Student: What part of the target does this minibinder cover?

Tutor: It lies along an exposed strand of FabZ, the 3-hydroxyacyl-[acyl-carrier-protein] dehydratase from Planctomycetota, and over a neighbouring helix and some loops rich in aromatic residues. All the structures and binding effects here come from computation, not measurement.

Student: The target sequence is MRFTLIDRITDLVPGERIVATKCLSLAEEYLQDHFPLFPVMPGVLMLEAMTQTSAWLIRASEDFMHSVVILHEARNVKYADFVEPGEVLTVTSELVKQEGRLTTFKVKGTVAGNPAVSAKLVLDRYNLGGDEKSSSDRHAIVNSRELFDLLYPEASRV

The starting binder is GHSISGEWKNGKFVVEVSVKGPLMPLLLEYASQASALGRLFEDSEKKKKAFGKAFEAFAKSVNKTDDKEEVEKLFEKLYKEAEKIYKSN

Modelled complex:
Amino acid sequence: MRFTLIDRITDLVPGERIVATKCLSLAEEYLQDHFPLFPVMPGVLMLEAMTQTSAWLIRASEDFMHSVVILHEARNVKYADFVEPGEVLTVTSELVKQEGRLTTFKVKGTVAGNPAVSAKLVLDRYNLGGDEKSSSDRHAIVNSRELFDLLYPEASRV
Amino acid sequence: GHSISGEWKNGKFVVEVSVKGPLMPLLLEYASQASALGRLFEDSEKKKKAFGKAFEAFAKSVNKTDDKEEVEKLFEKLYKEAEKIYKSN
């Protein structure tokens, strides 16, 4: 079973943009240490939410052709505010350009419409077996399709 | 390469970072933690100014090195300075 940080995809226009959400609960174990009287979503997890959202845009736009989609570079990451327990981080990612394996996104995270985090992210996509998908590539792609359907069920689309 | 910077905007300490390569996870985390530390000082212009100066020194030094251990020591120093500012009267 795969664990994801994104709870739901709420909008997707292949090749253009995606909107997803992450609900923050005080029950999340890492908040005990970040920070004891001041629980806030760690910046690395806000970045992961933005990365996962952008990766879903790639996957859906290319019909899940690639098994690996990872963060290559983060530019102008701005931590403007926090996400606290009981809040929802809404991530909007827009595809800016694609150059070979690399895809650049303009990404923002908001809480109730207010800016919390923003960045330009460069993601790298590939298969471990290159043009010939390996068994591991095919398994990862199937799992990604299944998770995508959980995050963005048919009833939510349109 | 990488760059980190921070400033007070509308009562919040906003940190900006650009990074790729091996330091990326560390600098992204430290940028977020530095922004969070700023909340401790939002009610005191004196403490805000002190923290801003401490962060500026941290940022200048971090922007000059690619050594992970040196970056970790620099953030440890920033964190200790923040504790000192927080406990000051």
């Amino acid at each position: 079973m795969r664990f994801t940080l994104i709870d739901r995809i709420t909008d997707l226009v292949p090749g253009e943009r995606i909107v997803a959400t992450k609900c923050l609960s005080l029950a999340e174990e890492y908040l005990q240490d970040h920070f004891p009287l001041f629980p806030v979503m760690p910046g690395v997890l806000m970045l992961e939410a933005m990365t996962q959202t952008s990766a879903w845009l790639i996957r859906a736009s290319e019909d899940f052709m690639h098994s690996v989609v990872i963060l290559h570079e983060a530019r102008n990451v701005k931590y403007a505010d926090f996400v606290e327990p009981g809040e929802v981080l809404t991530v909007t990612s827009e595809l800016v350009k694609q150059e070979g394996r690399l895809t650049t996104f303009k990404v923002k995270g908001t809480v109730a419409g207010n800016p919390a985090v923003s960045a330009k992210l460069v993601l790298d996509r590939y298969n471990l077996g290159g043009d010939e998908k390996s068994s591991s590539d095919r398994h990862a792609i199937v799992n990604s399709r299944e998770l995508f359907d959980l995050l963005y069920p048919e009833a939510s689309r349109v | 390469g990488h760059s980190i910077s921070g400033e007070w905007k509308n009562g919040k300490f906003v940190v900006e970072v650009s990074v790729k390569g091996p330091l990326m996870p560390l600098l992204l985390e430290y940028a977020s933690q530095a922004s969070a530390l700023g909340r401790l000082f939002e009610d005191s212009e004196k403490k805000k100014k002190a923290f801003g100066k401490a962060f500026e020194a941290f940022a200048k030094s971090v922007n000059k090195t690619d050594d992970k251990e040196e970056v970790e020591k620099l953030f440890e120093k920033l964190y200790k300075e923040a504790e000192k500012i927080y406990k000051s009267n």

How do they meet?

Tutor: The binder's second strand pairs with the target backbone at A74, N76, V77 and Y79. Its first helix lies alongside, placing L28 against the target's L47, A74 and V77, then running past G43 toward F38 and F82.

Student: What happens with E29M and S32E in that binder helix?

Tutor: Computed binding goes down. E29 only brushes the target, and methionine finds no lasting contact. Glutamate at 32 trades serine's hydrogen bond to the target's G43 backbone for one to H34. A charge may sit poorly against G43 and Y79, though either swap could be responsible.

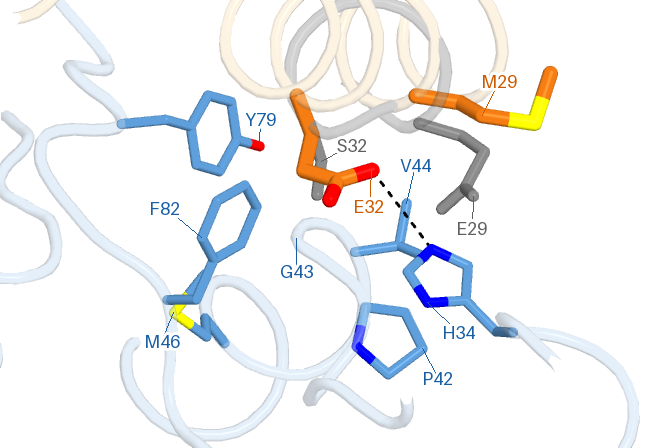
Binder swaps S32E and E29M near target H34, G43 and Y79, with old side chains gray, new ones orange and target residues blue. Here and below, any dashes link polar atoms that lie close in one sampled model; the text follows the consensus of the predictions, so the two can differ.

Student: And V17L with S32N?

Tutor: This variant is inferior to the start by the score. Asparagine keeps serine's contacts. Leucine preserves the strand pairing but loses valine's packing on target V77, and binder L28 slips off A74. Valine's compact, branched shape may fit the strand better.

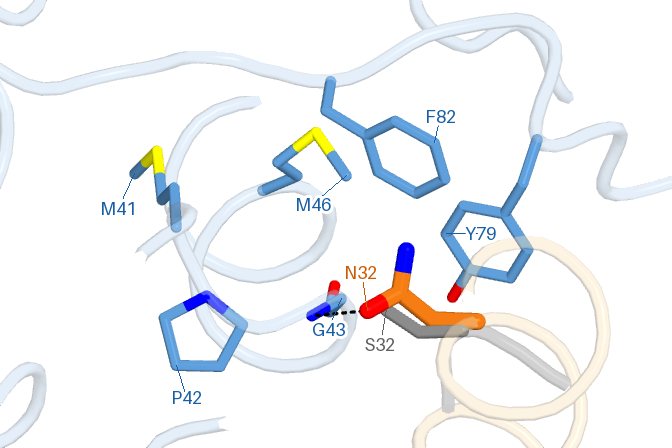
S32N beside target G43 and Y79.

Student: How do A31F and Q33W fare?

Tutor: Predicted affinity falls. Both rings add contacts: F31 reaches the target's V77 and K78, and W33 reaches H34. But binder L28 loses A74 and V77, suggesting that the added bulk displaces a useful anchor.

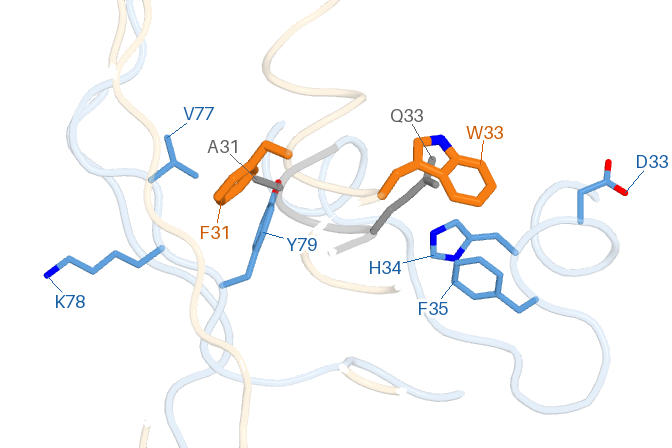
A31F and Q33W with target H34, F35, V77, K78 and Y79.

Student: What about F13L and S18T in the binder strand?

Tutor: Computed binding is about unchanged, so the starting design remains the current lead. Either residue at 13 merely grazes target Y79. Threonine keeps serine's hydrogen bond to the target's N76 backbone and adds packing on R75, with no evident net gain.

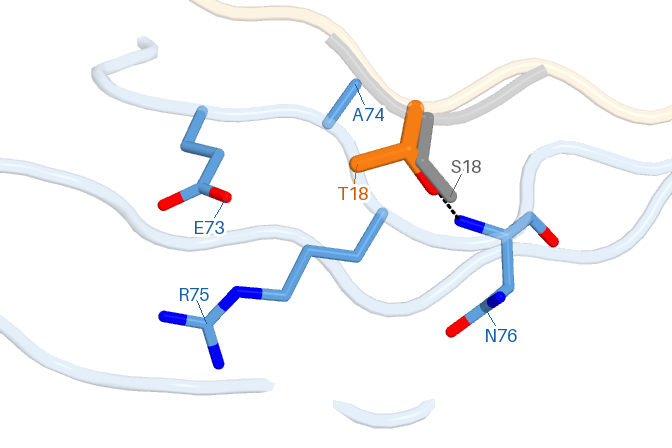
S18T next to target R75 and N76.

Student: What do S32F and A36H do?

Tutor: Predicted affinity holds roughly level, and neither is kept. F32 gives up the hydrogen bond to target G43 but spreads onto H34, V40 and F82, while H36 touches the same rings as alanine. Binder V15 loses its backbone bond to target Y79, so better packing may be offset by poorer strand pairing.

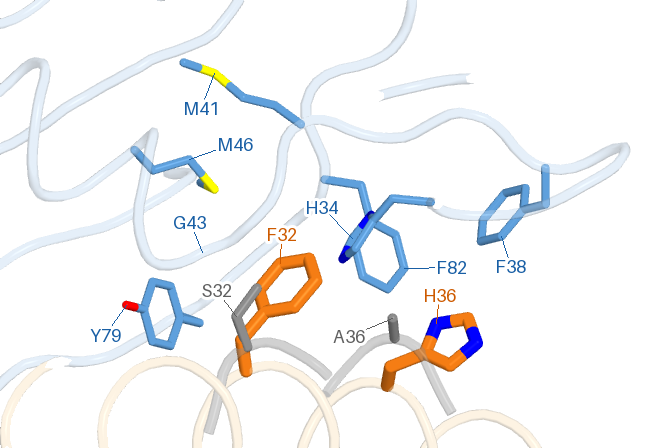
S32F and A36H among target H34, F38, G43, Y79 and F82.

Student: And S35L with R39K?

Tutor: Computed binding goes down. Leucine packs on the target's Y79, D81 and F82, but cannot replace serine's hydrogen bond to the Y79 backbone. Lysine still lies on F38 and F82, without arginine's salt bridge to E84. The pair gives up polar links, which may outweigh the new packing.

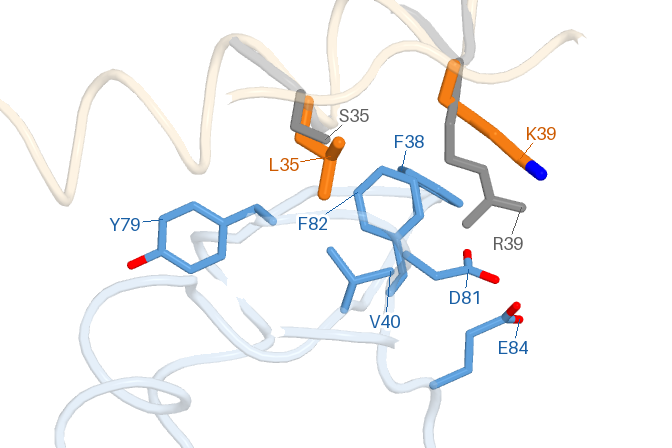
S35L and R39K near target F38, Y79, D81, F82 and E84.

Student: How about V19A and P25H?

Tutor: Predicted affinity rises sharply, and this becomes the current lead. Alanine keeps the backbone bond to target A74, histidine just grazes L71, and binder M24 gains H72. Such small contact changes don't explain so large a gain. Replacing proline may let the helix settle differently, but the swaps cannot be separated.

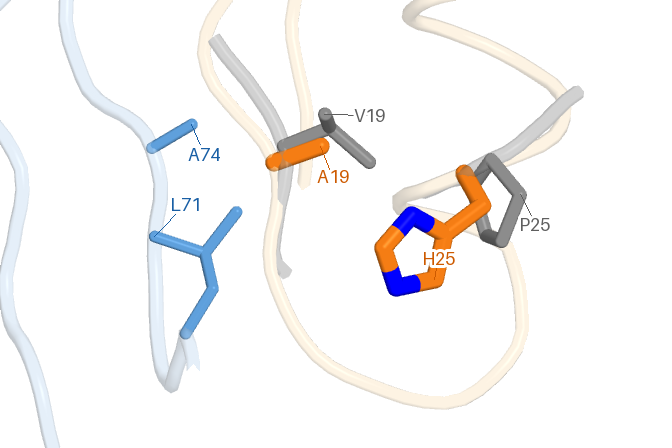
V19A and P25H beside target L71 and A74.

Student: On that background, what do E16F and S32A give?

Tutor: The variant is superior by the score, and both swaps carry forward. F16 loses glutamate's hydrogen bond to target N76 but still lies along K78. A32 packs on G43 and Y79 without serine's hydrogen bond, and binder Y86 gains target L37. Those two hydrogen bonds appear dispensable, with nonpolar packing perhaps serving better.

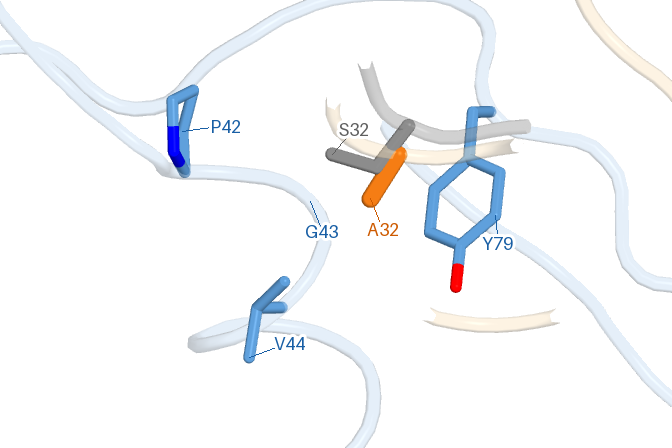
S32A facing target G43 and Y79.

Student: What comes of V15E and Q33I?

Tutor: Computed binding goes down steeply, and no reliable bound arrangement emerges. In the current lead, Q33 has no persistent contact, whereas V15 pairs with the target's Y79 backbone. Putting a charge into that strand junction is a plausible cause, but there are no contacts to confirm it.

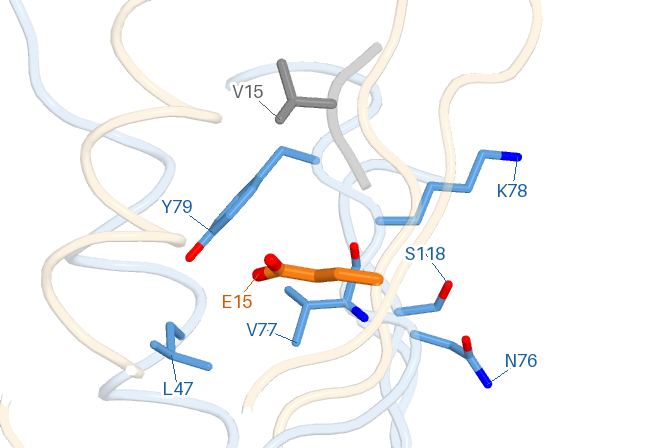
V15E, laid onto the earlier design's pose, near target V77, K78 and Y79.

Student: And S18D with Y79E, meaning the binder's own Y79?

Tutor: Predicted affinity falls a long way. Aspartate keeps the bond to the target's N76 backbone but loses a further one that serine makes to N76 in the current lead. In the binder's third helix, glutamate abandons tyrosine's packing on target F35. Both add negative charge, and either could be costly.

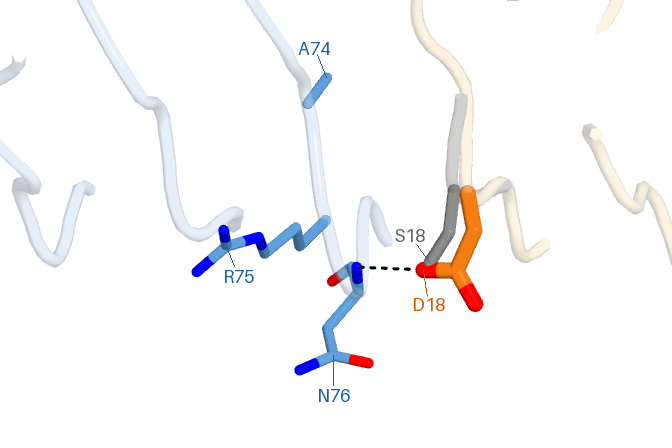
S18D alongside target A74, R75 and N76.

Student: What is the result of L28E and A36S?

Tutor: It is far inferior by the score. E28 still touches the target's L47 and V77 and hydrogen-bonds to Y79, but loses A74. Burying a carboxylate in this greasy patch probably costs more than a hydrogen bond repays. Meanwhile, serine at 36 shifts from target F38 to F35.

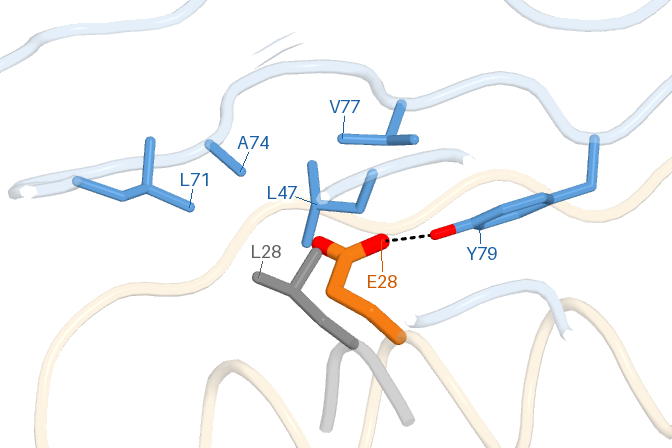
L28E among target L47, A74, V77 and Y79.

Student: How does the binder take L40N and Y79F?

Tutor: Computed binding goes down. Asparagine loses leucine's packing on target L37 and only skims F38. Phenylalanine at 79 fails to hold target F35, so a ring alone may not be enough there. Binder A36 and Y86 also lose their contacts with this loop.

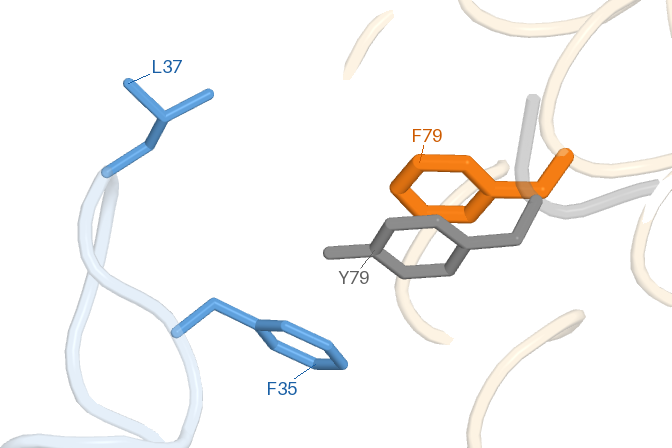
Binder Y79F near target F35 and L37.

Student: What about L28V and A31V?

Tutor: Predicted affinity falls. The shorter V28 reaches the target's L47 and Y79 but not A74 or V77, while V31 loses alanine's contact with Y79. Position 28 seems to need length as well as a nonpolar side chain. Valine also favors helices less than either original residue.

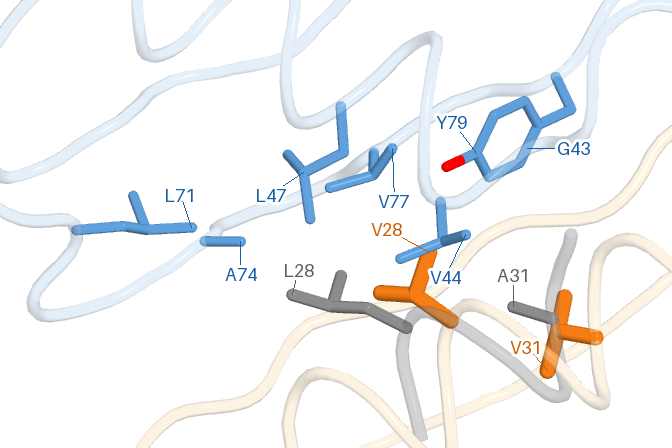
L28V and A31V with target L47, A74, V77 and Y79.

Student: And V17Q with M24H?

Tutor: Computed binding goes down drastically, leaving the binder's placement uncertain. In the current lead, V17 packs on the target's V77 and Y79, and M24 lies across L71, H72 and E73. More polar replacements may disrupt that packing, though this is only an inference.

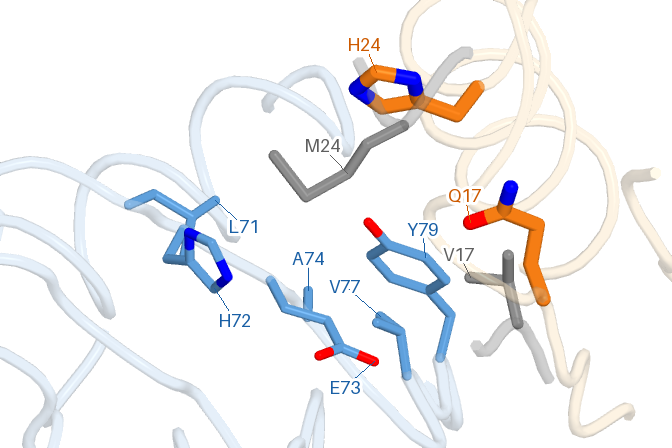
V17Q and M24H near target L71, H72, E73, V77 and Y79.

Student: What happens with S35Q and R39K?

Tutor: Predicted affinity rises, and both swaps are kept. Glutamine replaces serine's bond to the target's Y79 backbone with one to the D81 backbone, and packs on Y79 and F82. Lysine again forgoes the E84 salt bridge while lying on F38 and F82. R39K also accompanied S35L, so glutamine's ability to both pack and hydrogen-bond may make the difference, although the backgrounds differ too.

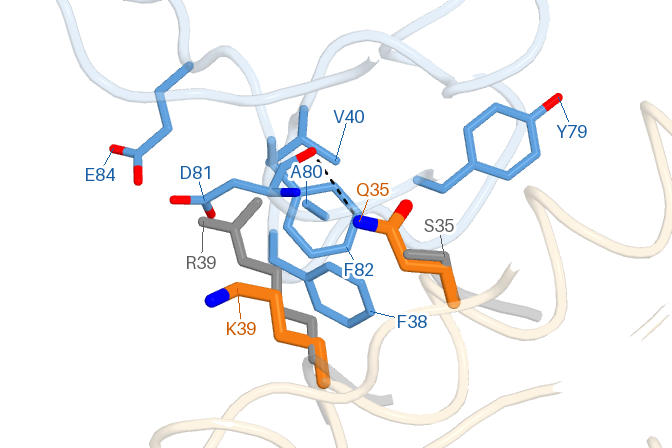
S35Q and R39K beside target F38, Y79, D81, F82 and E84.

Student: Which design comes out best overall?

Tutor: That one, carrying E16F, V19A, P25H, S32A, S35Q and R39K. It is far superior to the start by the score, with a confidently modelled interface. Its sequence is GHSISGEWKNGKFVVFVSAKGPLMHLLLEYAAQAQALGKLFEDSEKKKKAFGKAFEAFAKSVNKTDDKEEVEKLFEKLYKEAEKIYKSN

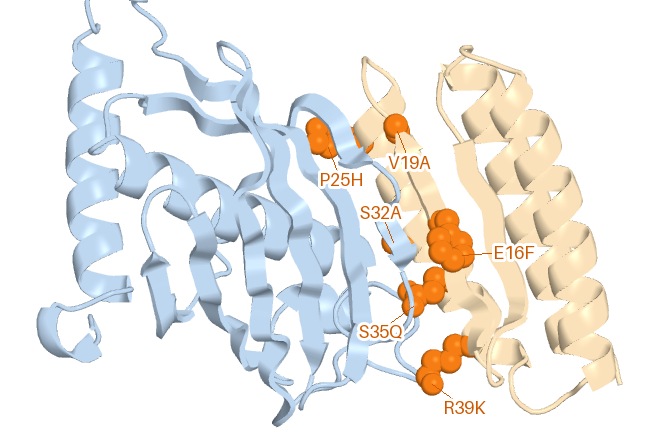
The whole final complex, with the target pale blue, the binder pale orange and side chains that differ from the start as orange spheres.

Student: So what does this target want from a binder?

Tutor: The predictions favor a strand that pairs with the target's A74 to Y79 stretch, with valines at binder positions 15 and 17 and a small hydroxyl side chain at 18. In the helix, they favor methionine at 24, leucine at 28 to fill the patch by target L47, and alanines at 31 and 32 against target Y79. Glutamine at binder 35 suits the target's D81 backbone, while binder K39, L40 and Y79 cover the aromatic loops. A19 and H25 are favored as a pair, for unclear reasons.

The predictions argue against charges at binder 15 or 28, bulk at 31, larger polar residues at 32, and extra contacts gained at the expense of strand pairing. Since the swaps come in pairs, each single-residue preference remains an inference.